Designing a minibinder for an ArsR family regulator

The target is an ArsR family transcriptional regulator from Actinomycetes, possibly one domain of it.

Target sequence: MDESHLLAVVNARHLVDDLQTIRRGWESKITARRNSAVHRVADLLIKHPVINAQLVSDQLHIAIGNVYRYLDPLVEARIIVELTDQGRNRAWRSPEVLSALDAFTERAGRRALFA

Starting binder: DLARRAAEALRAALRAARRHPGEPAQITIHFVPEDEKPAEVRRVLGGPPPDARELVVYAGPDPDDPRVVHVFIFGRLLQ

Folding the sequences together gives this model.
Amino acid sequence: MDESHLLAVVNARHLVDDLQTIRRGWESKITARRNSAVHRVADLLIKHPVINAQLVSDQLHIAIGNVYRYLDPLVEARIIVELTDQGRNRAWRSPEVLSALDAFTERAGRRALFA
Amino acid sequence: DLARRAAEALRAALRAARRHPGEPAQITIHFVPEDEKPAEVRRVLGGPPPDARELVVYAGPDPDDPRVVHVFIFGRLLQ
């Protein structure tokens, strides 16, 4: 195992730790009842940092007309931010998950630049 | 170098994810047990994984929709 592989493992571990920390931090921000679908949407966001209503409906088996109800608490808690500018093709993103991915790519990119 | 190319593909998807809502990129993160690495990559991407002896993270576009990028995180990193 060479130095590049060890660095790749360390960088991947940092990403996993970041994602776990993010999800744990959301627990204190979500005020919905324990069995609410809001928590399942939060879990989905760790794997899908950019979502739309159809994705949530398909992945969680929630009627599409009900999806927005479960997104609202996450928007209010600033866990997700809406991308939509005109109310069409509505999408939301998790800034924290995207930032963790940014940090991961910057660590890997710096190694390549130094080689 | 495989890790660098995977990171660059993911970086492009991250830039696209911040663009106008009409064309959002999607990123899907898969947490893959080490003993299932080849099967999980093959299932999602529809083909063999890249030829890498010690891949910890792989990223690449969905074979049917290039705006979707898959990130695979392998093994014991999930303990």

Every structure here is computed, and the effect of each swap is inferred from those predictions rather than measured.

What happens when the binder's first helix takes A9L+R19E? The result is a predicted gain, and this design becomes the template, the best so far, on which further swaps are made. Neither position holds a steady contact with the target before or after, so the interface offers no explanation, and neither swap can be credited alone.

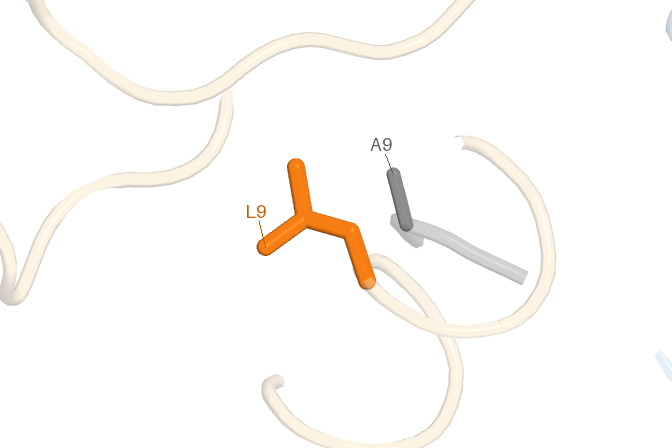
A9L, with no target residue near enough to draw; close-ups show old side chains in gray, new ones in orange and target residues in blue. Here and below, any dashes link polar atoms that lie close in one sampled model; the text goes by what most predictions agree on, which may be fewer bonds.

How does R18M, in the same helix, fare? It is expected to reduce affinity. The arginine forms a salt bridge with target D102 and a hydrogen bond to the backbone of target L98. Methionine rests against both residues but is uncharged and cannot donate a hydrogen bond, which probably accounts for the loss.

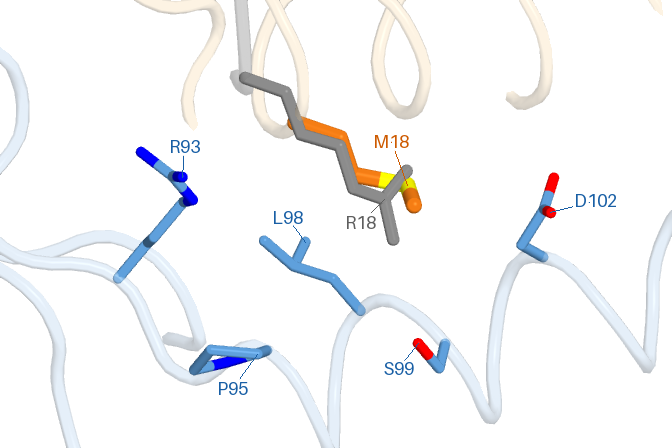
R18M with target R93, L98 and D102.

What about A25K, in the loop before the binder's first strand? The modelled interaction gets much weaker. Either side chain only grazes target V50, but binder P24, V56 and I73 lose their contacts with target V50, V9 and V16, respectively. Lysine may disturb the loop and shift how the whole binder sits.

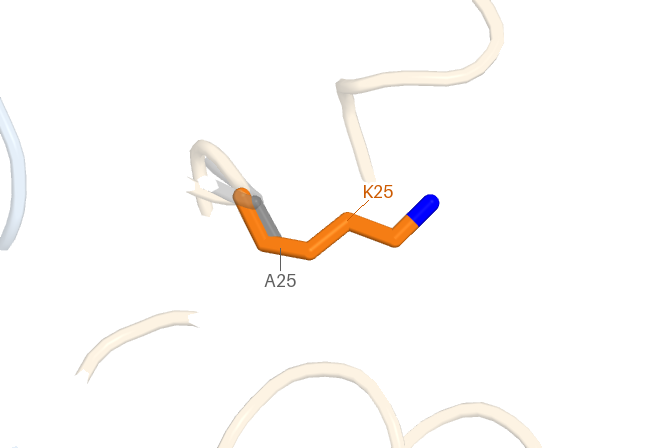
A25K, with no target residue close enough to show.

What does I29Q do in the first strand? It brings a predicted loss. Isoleucine nestles against target K47 and L101 while its backbone hydrogen-bonds to that of K47. Glutamine keeps this bond and adds one to the backbone of target I46, but gives up the packing. The nonpolar fit seems to be worth more than the new polar link.

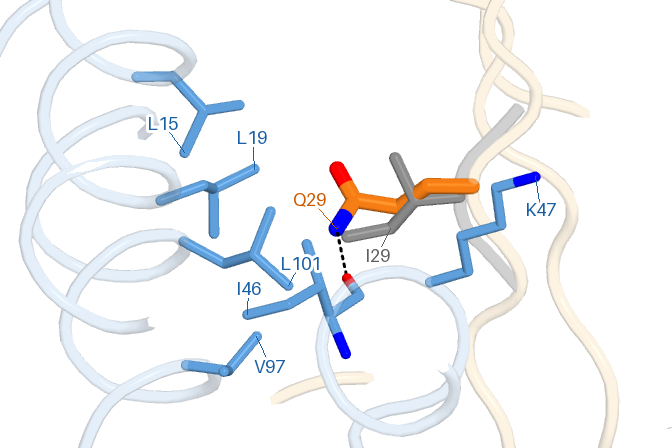
I29Q among target I46, K47 and L101.

Does A39S, in the binder's second helix, make a difference? Predicted affinity is essentially unchanged, and the template stays. Neither alanine nor serine steadily touches the target, and a new contact between binder A59 and target F114 brings no evident benefit.

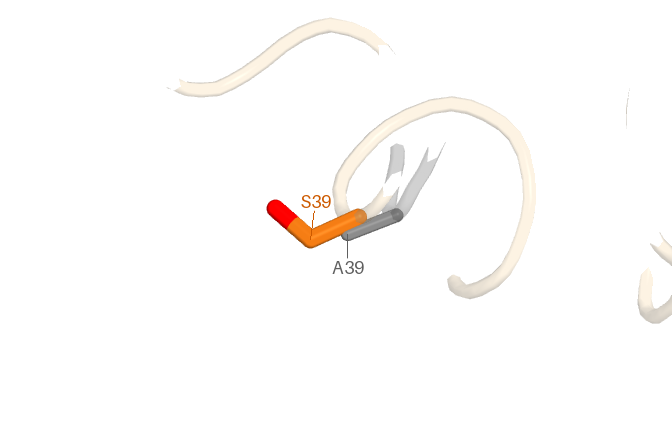
A39S, with no target residue within drawing range.

Back in the first helix, what comes of A7D? The modelled interaction weakens. Alanine lies against target F114, and aspartate reaches both F114 and L113. A carboxylate is likely a poor partner for these greasy side chains, and binder I73 also slips off target V16.

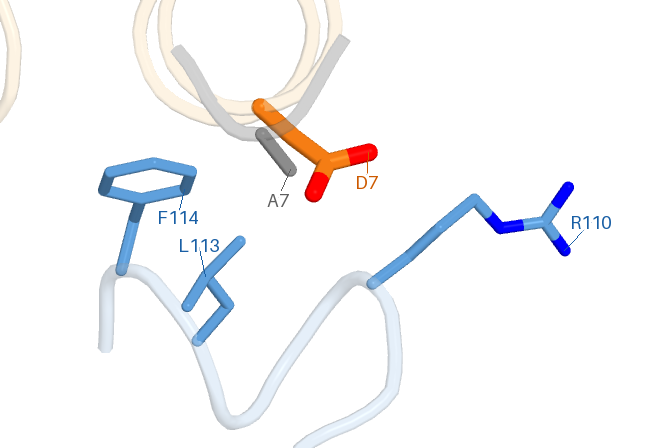
A7D near target R110, L113 and F114.

How do P24V+T28S, in the loop and first strand, work out together? The pair is expected to reduce affinity. Proline sits snugly against target V50 and L83, whereas valine only brushes them. Serine retains threonine's hydrogen bond to target H48 but not its packing there. Both positions lose close contact, so either could be responsible.

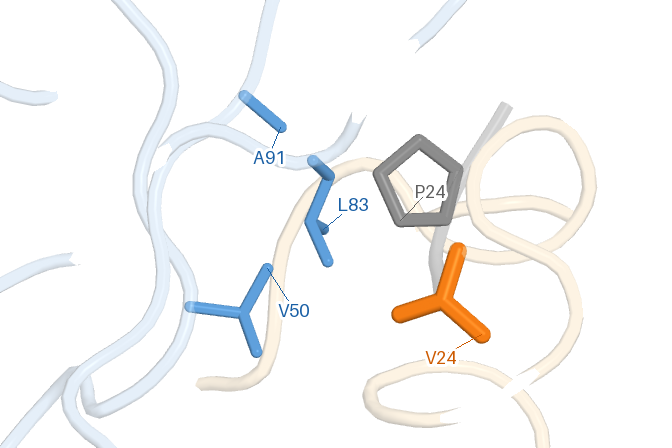
P24V beside target V50, L83 and A91.

And A3S+F31I, in the first helix and first strand? They give a predicted loss. Serine drops alanine's contact with target F114. The ring of binder F31 lies against target L19 and K47, while the shorter isoleucine hardly reaches K47 and misses L19. Poorer nonpolar coverage is a plausible cause, though the two effects cannot be separated.

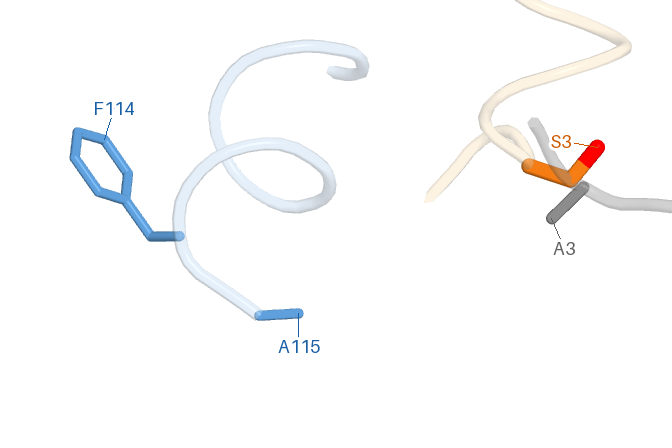
A3S near target F114 and A115.

What follows from Q26S, in the first strand? The modelled interaction gets weaker. Glutamine makes glancing contact with target V50 and N52, and serine only with V50. So small a change in contacts does not clearly explain the outcome.

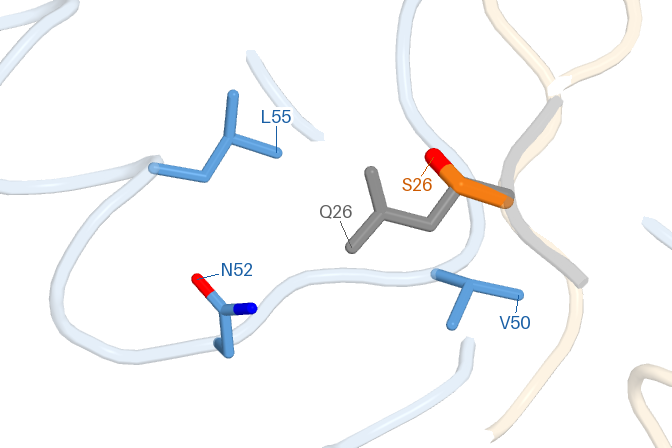
Q26S with target V50, N52 and L55.

What if the first helix carries A7F+A17Y? The predicted loss is large. Binder position 7 trades target F114 for A108, and binder A3 loses F114 too. At position 17, alanine skims target V50, L83, R93 and L98, while tyrosine presses against V50 and L98. The rings may be too bulky for the helix to seat as before, but neither is tested alone.

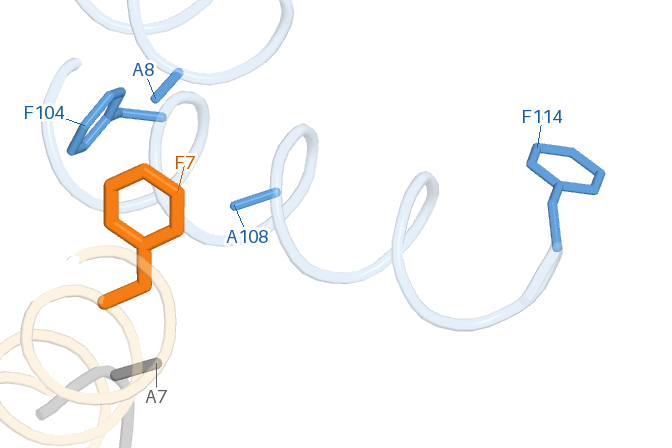
A7F with target F104, A108 and F114.

Where does Y58R, in the binder's second strand, lead? It is expected to enhance affinity, and it joins the template. Neither residue steadily contacts the target, but the neighbors rearrange: binder E54 replaces V56 against target V9, and binder L55 settles onto target A12 and R13. The benefit may come indirectly, from this reseating.

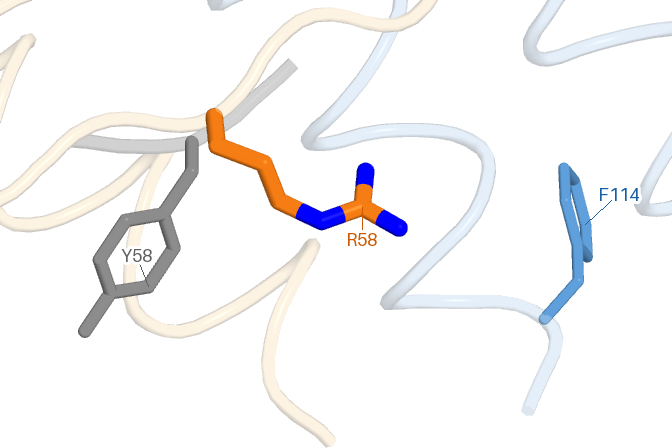
Y58R near target F114.

What is the effect of H20K+R58Y, in the loop after the first helix and in the second strand? The modelled interaction becomes weaker. Lysine lacks histidine's faint contact with target L83. The restored tyrosine grazes target F114, and binder V56 and V57 find new contacts, but binder E54 and L55 lose those just gained. This reversal points toward R58Y, although this design does not isolate it.

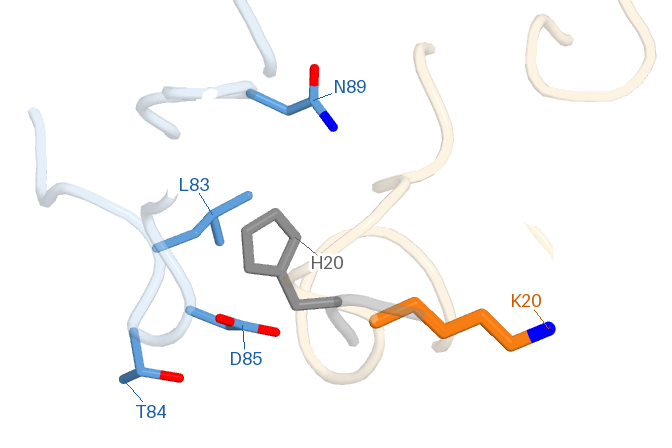
H20K beside target L83, T84 and D85.

Does R4V, early in the first helix, change anything? The prediction stays about level, so the swap is left behind. Arginine has no steady target partner, while valine meets target A112, and binder I27 gains contact with target L101. Added contacts evidently need not add up to a predicted gain.

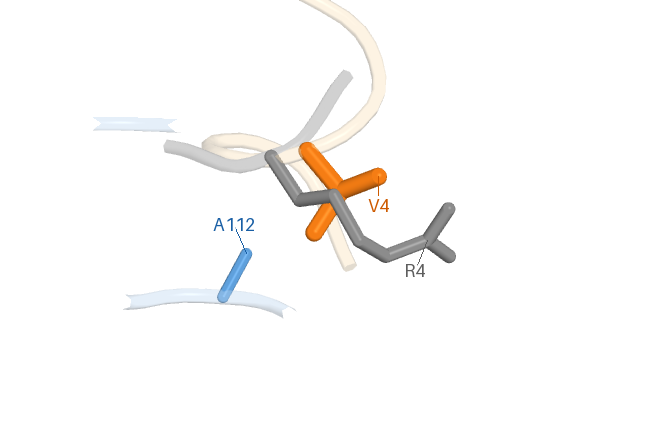
R4V next to target A112.

How about H20N in the loop? No real change in affinity is expected, and the template keeps histidine. Asparagine gives up the light touch on target L83, which suggests that this contact contributes little.

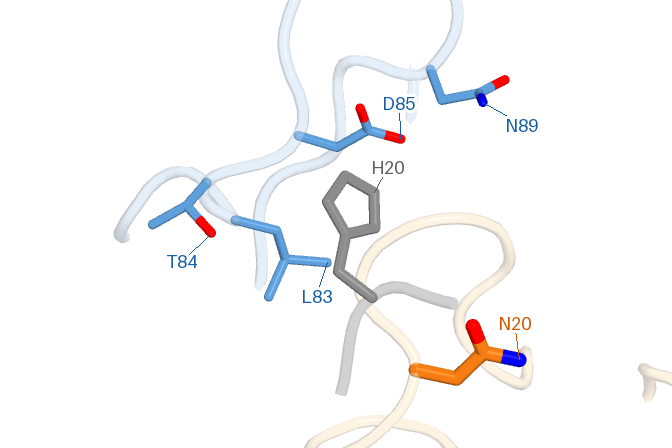
H20N beside target L83, T84 and N89.

What does A59I do in the second strand? The modelled interaction gets stronger, and this design becomes the template. Alanine has no steady contact, whereas isoleucine just reaches target F104. Binder P21 and I27 also come to rest on target T84 and L101. Isoleucine's branched side chain suits strands and may steady this one, since its own contact is slight.

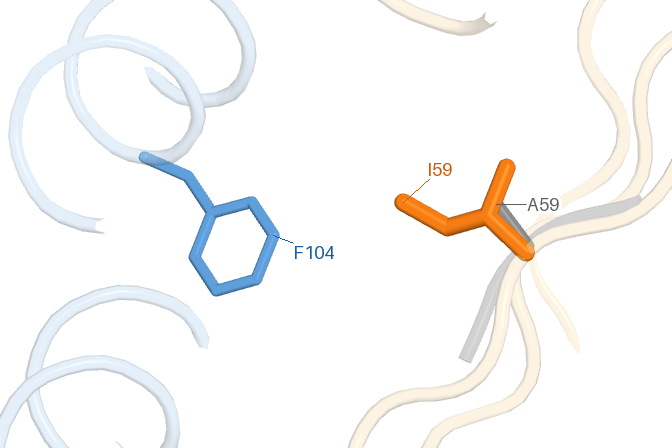
A59I near target F104.

How does the design respond to A25R+I27M, in the loop and first strand? Affinity is expected to fall. Arginine, like alanine, only skims target V50. Methionine keeps isoleucine's contact with target P49 but exchanges L101 for L98. That shift could be costly, as could another long, positive residue at position 25.

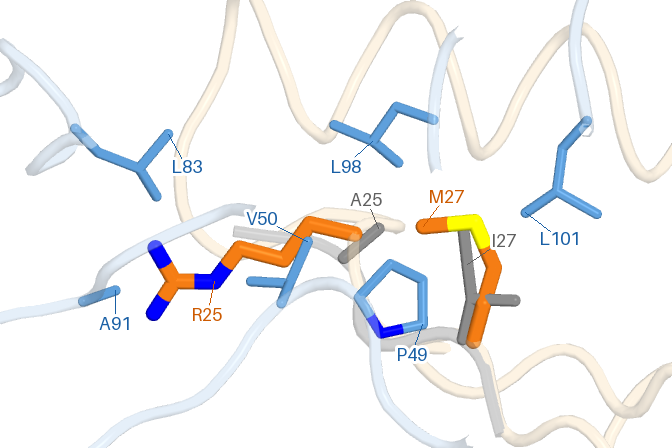
I27M and A25R with target P49, V50, L98 and L101.

What happens with R18Y in the first helix? There is a predicted loss. Tyrosine lies against target R93 and L98 but cannot form arginine's salt bridge with target D102. Methionine lost the same bridge, which strengthens the inference that positive charge matters here.

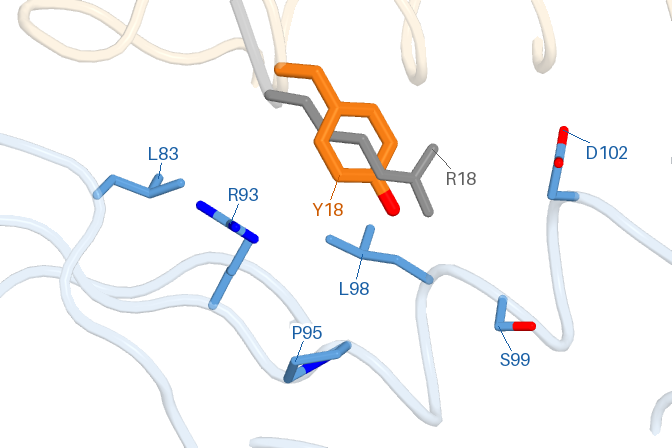
R18Y with target R93, L98 and D102.

What does H20K do by itself in the loop? The modelled interaction holds steady, and the template is unchanged. Neither residue has a lasting target contact in this setting. Although the template now includes A59I, this supports R58Y as the source of the loss when the two were paired.

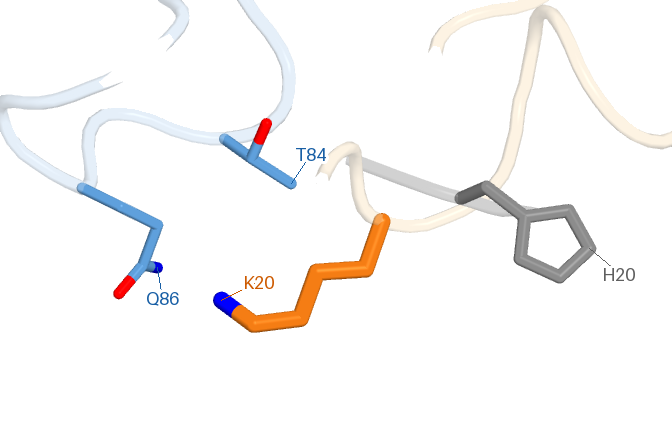
H20K near target T84 and Q86.

The best design overall carries A9L+R19E+Y58R+A59I. Its modelled interface is confident, and it is predicted to bind much more strongly than the starting binder.

Final binder: DLARRAAELLRAALRAAREHPGEPAQITIHFVPEDEKPAEVRRVLGGPPPDARELVVRIGPDPDDPRVVHVFIFGRLLQ

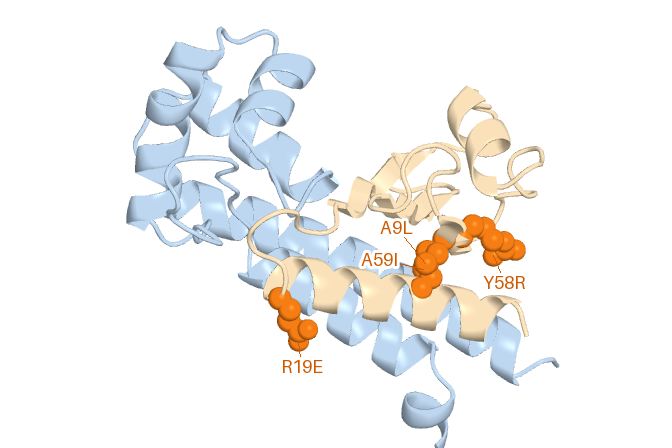
The final complex, with the target in pale blue, the binder in pale orange and the side chains that differ from the start as orange spheres.

The predictions favor a largely nonpolar interface with a few well-placed polar links. In the binder's first helix, L10 and L14 cover target L98, L101 and T105, R11 hydrogen-bonds to the backbone of target T105, and position 18 prefers arginine opposite target D102. In the loop and first strand, binder P24 fits target V50 and L83, and binder T28 meets target H48. Hydrophobic binder I27, I29 and F31 cover target P49, L101, K47 and L19, with I29 also pairing backbones with K47.

Binder E54, L55, V57 and I73 line the target's first helix, from H5 to V16. Nearby, the predictions prefer arginine to tyrosine at binder position 58 and isoleucine to alanine at 59, though neither makes much direct contact.

They argue against neutral residues at binder position 18, glutamine at 29, aspartate at 7, serine at 26 and lysine at 25. On the weaker evidence of paired swaps, they also discourage large rings at 7 and 17 and replacing binder P24, I27, T28 or F31. Binder positions 4, 20 and 39 appear tolerant of the swaps tried.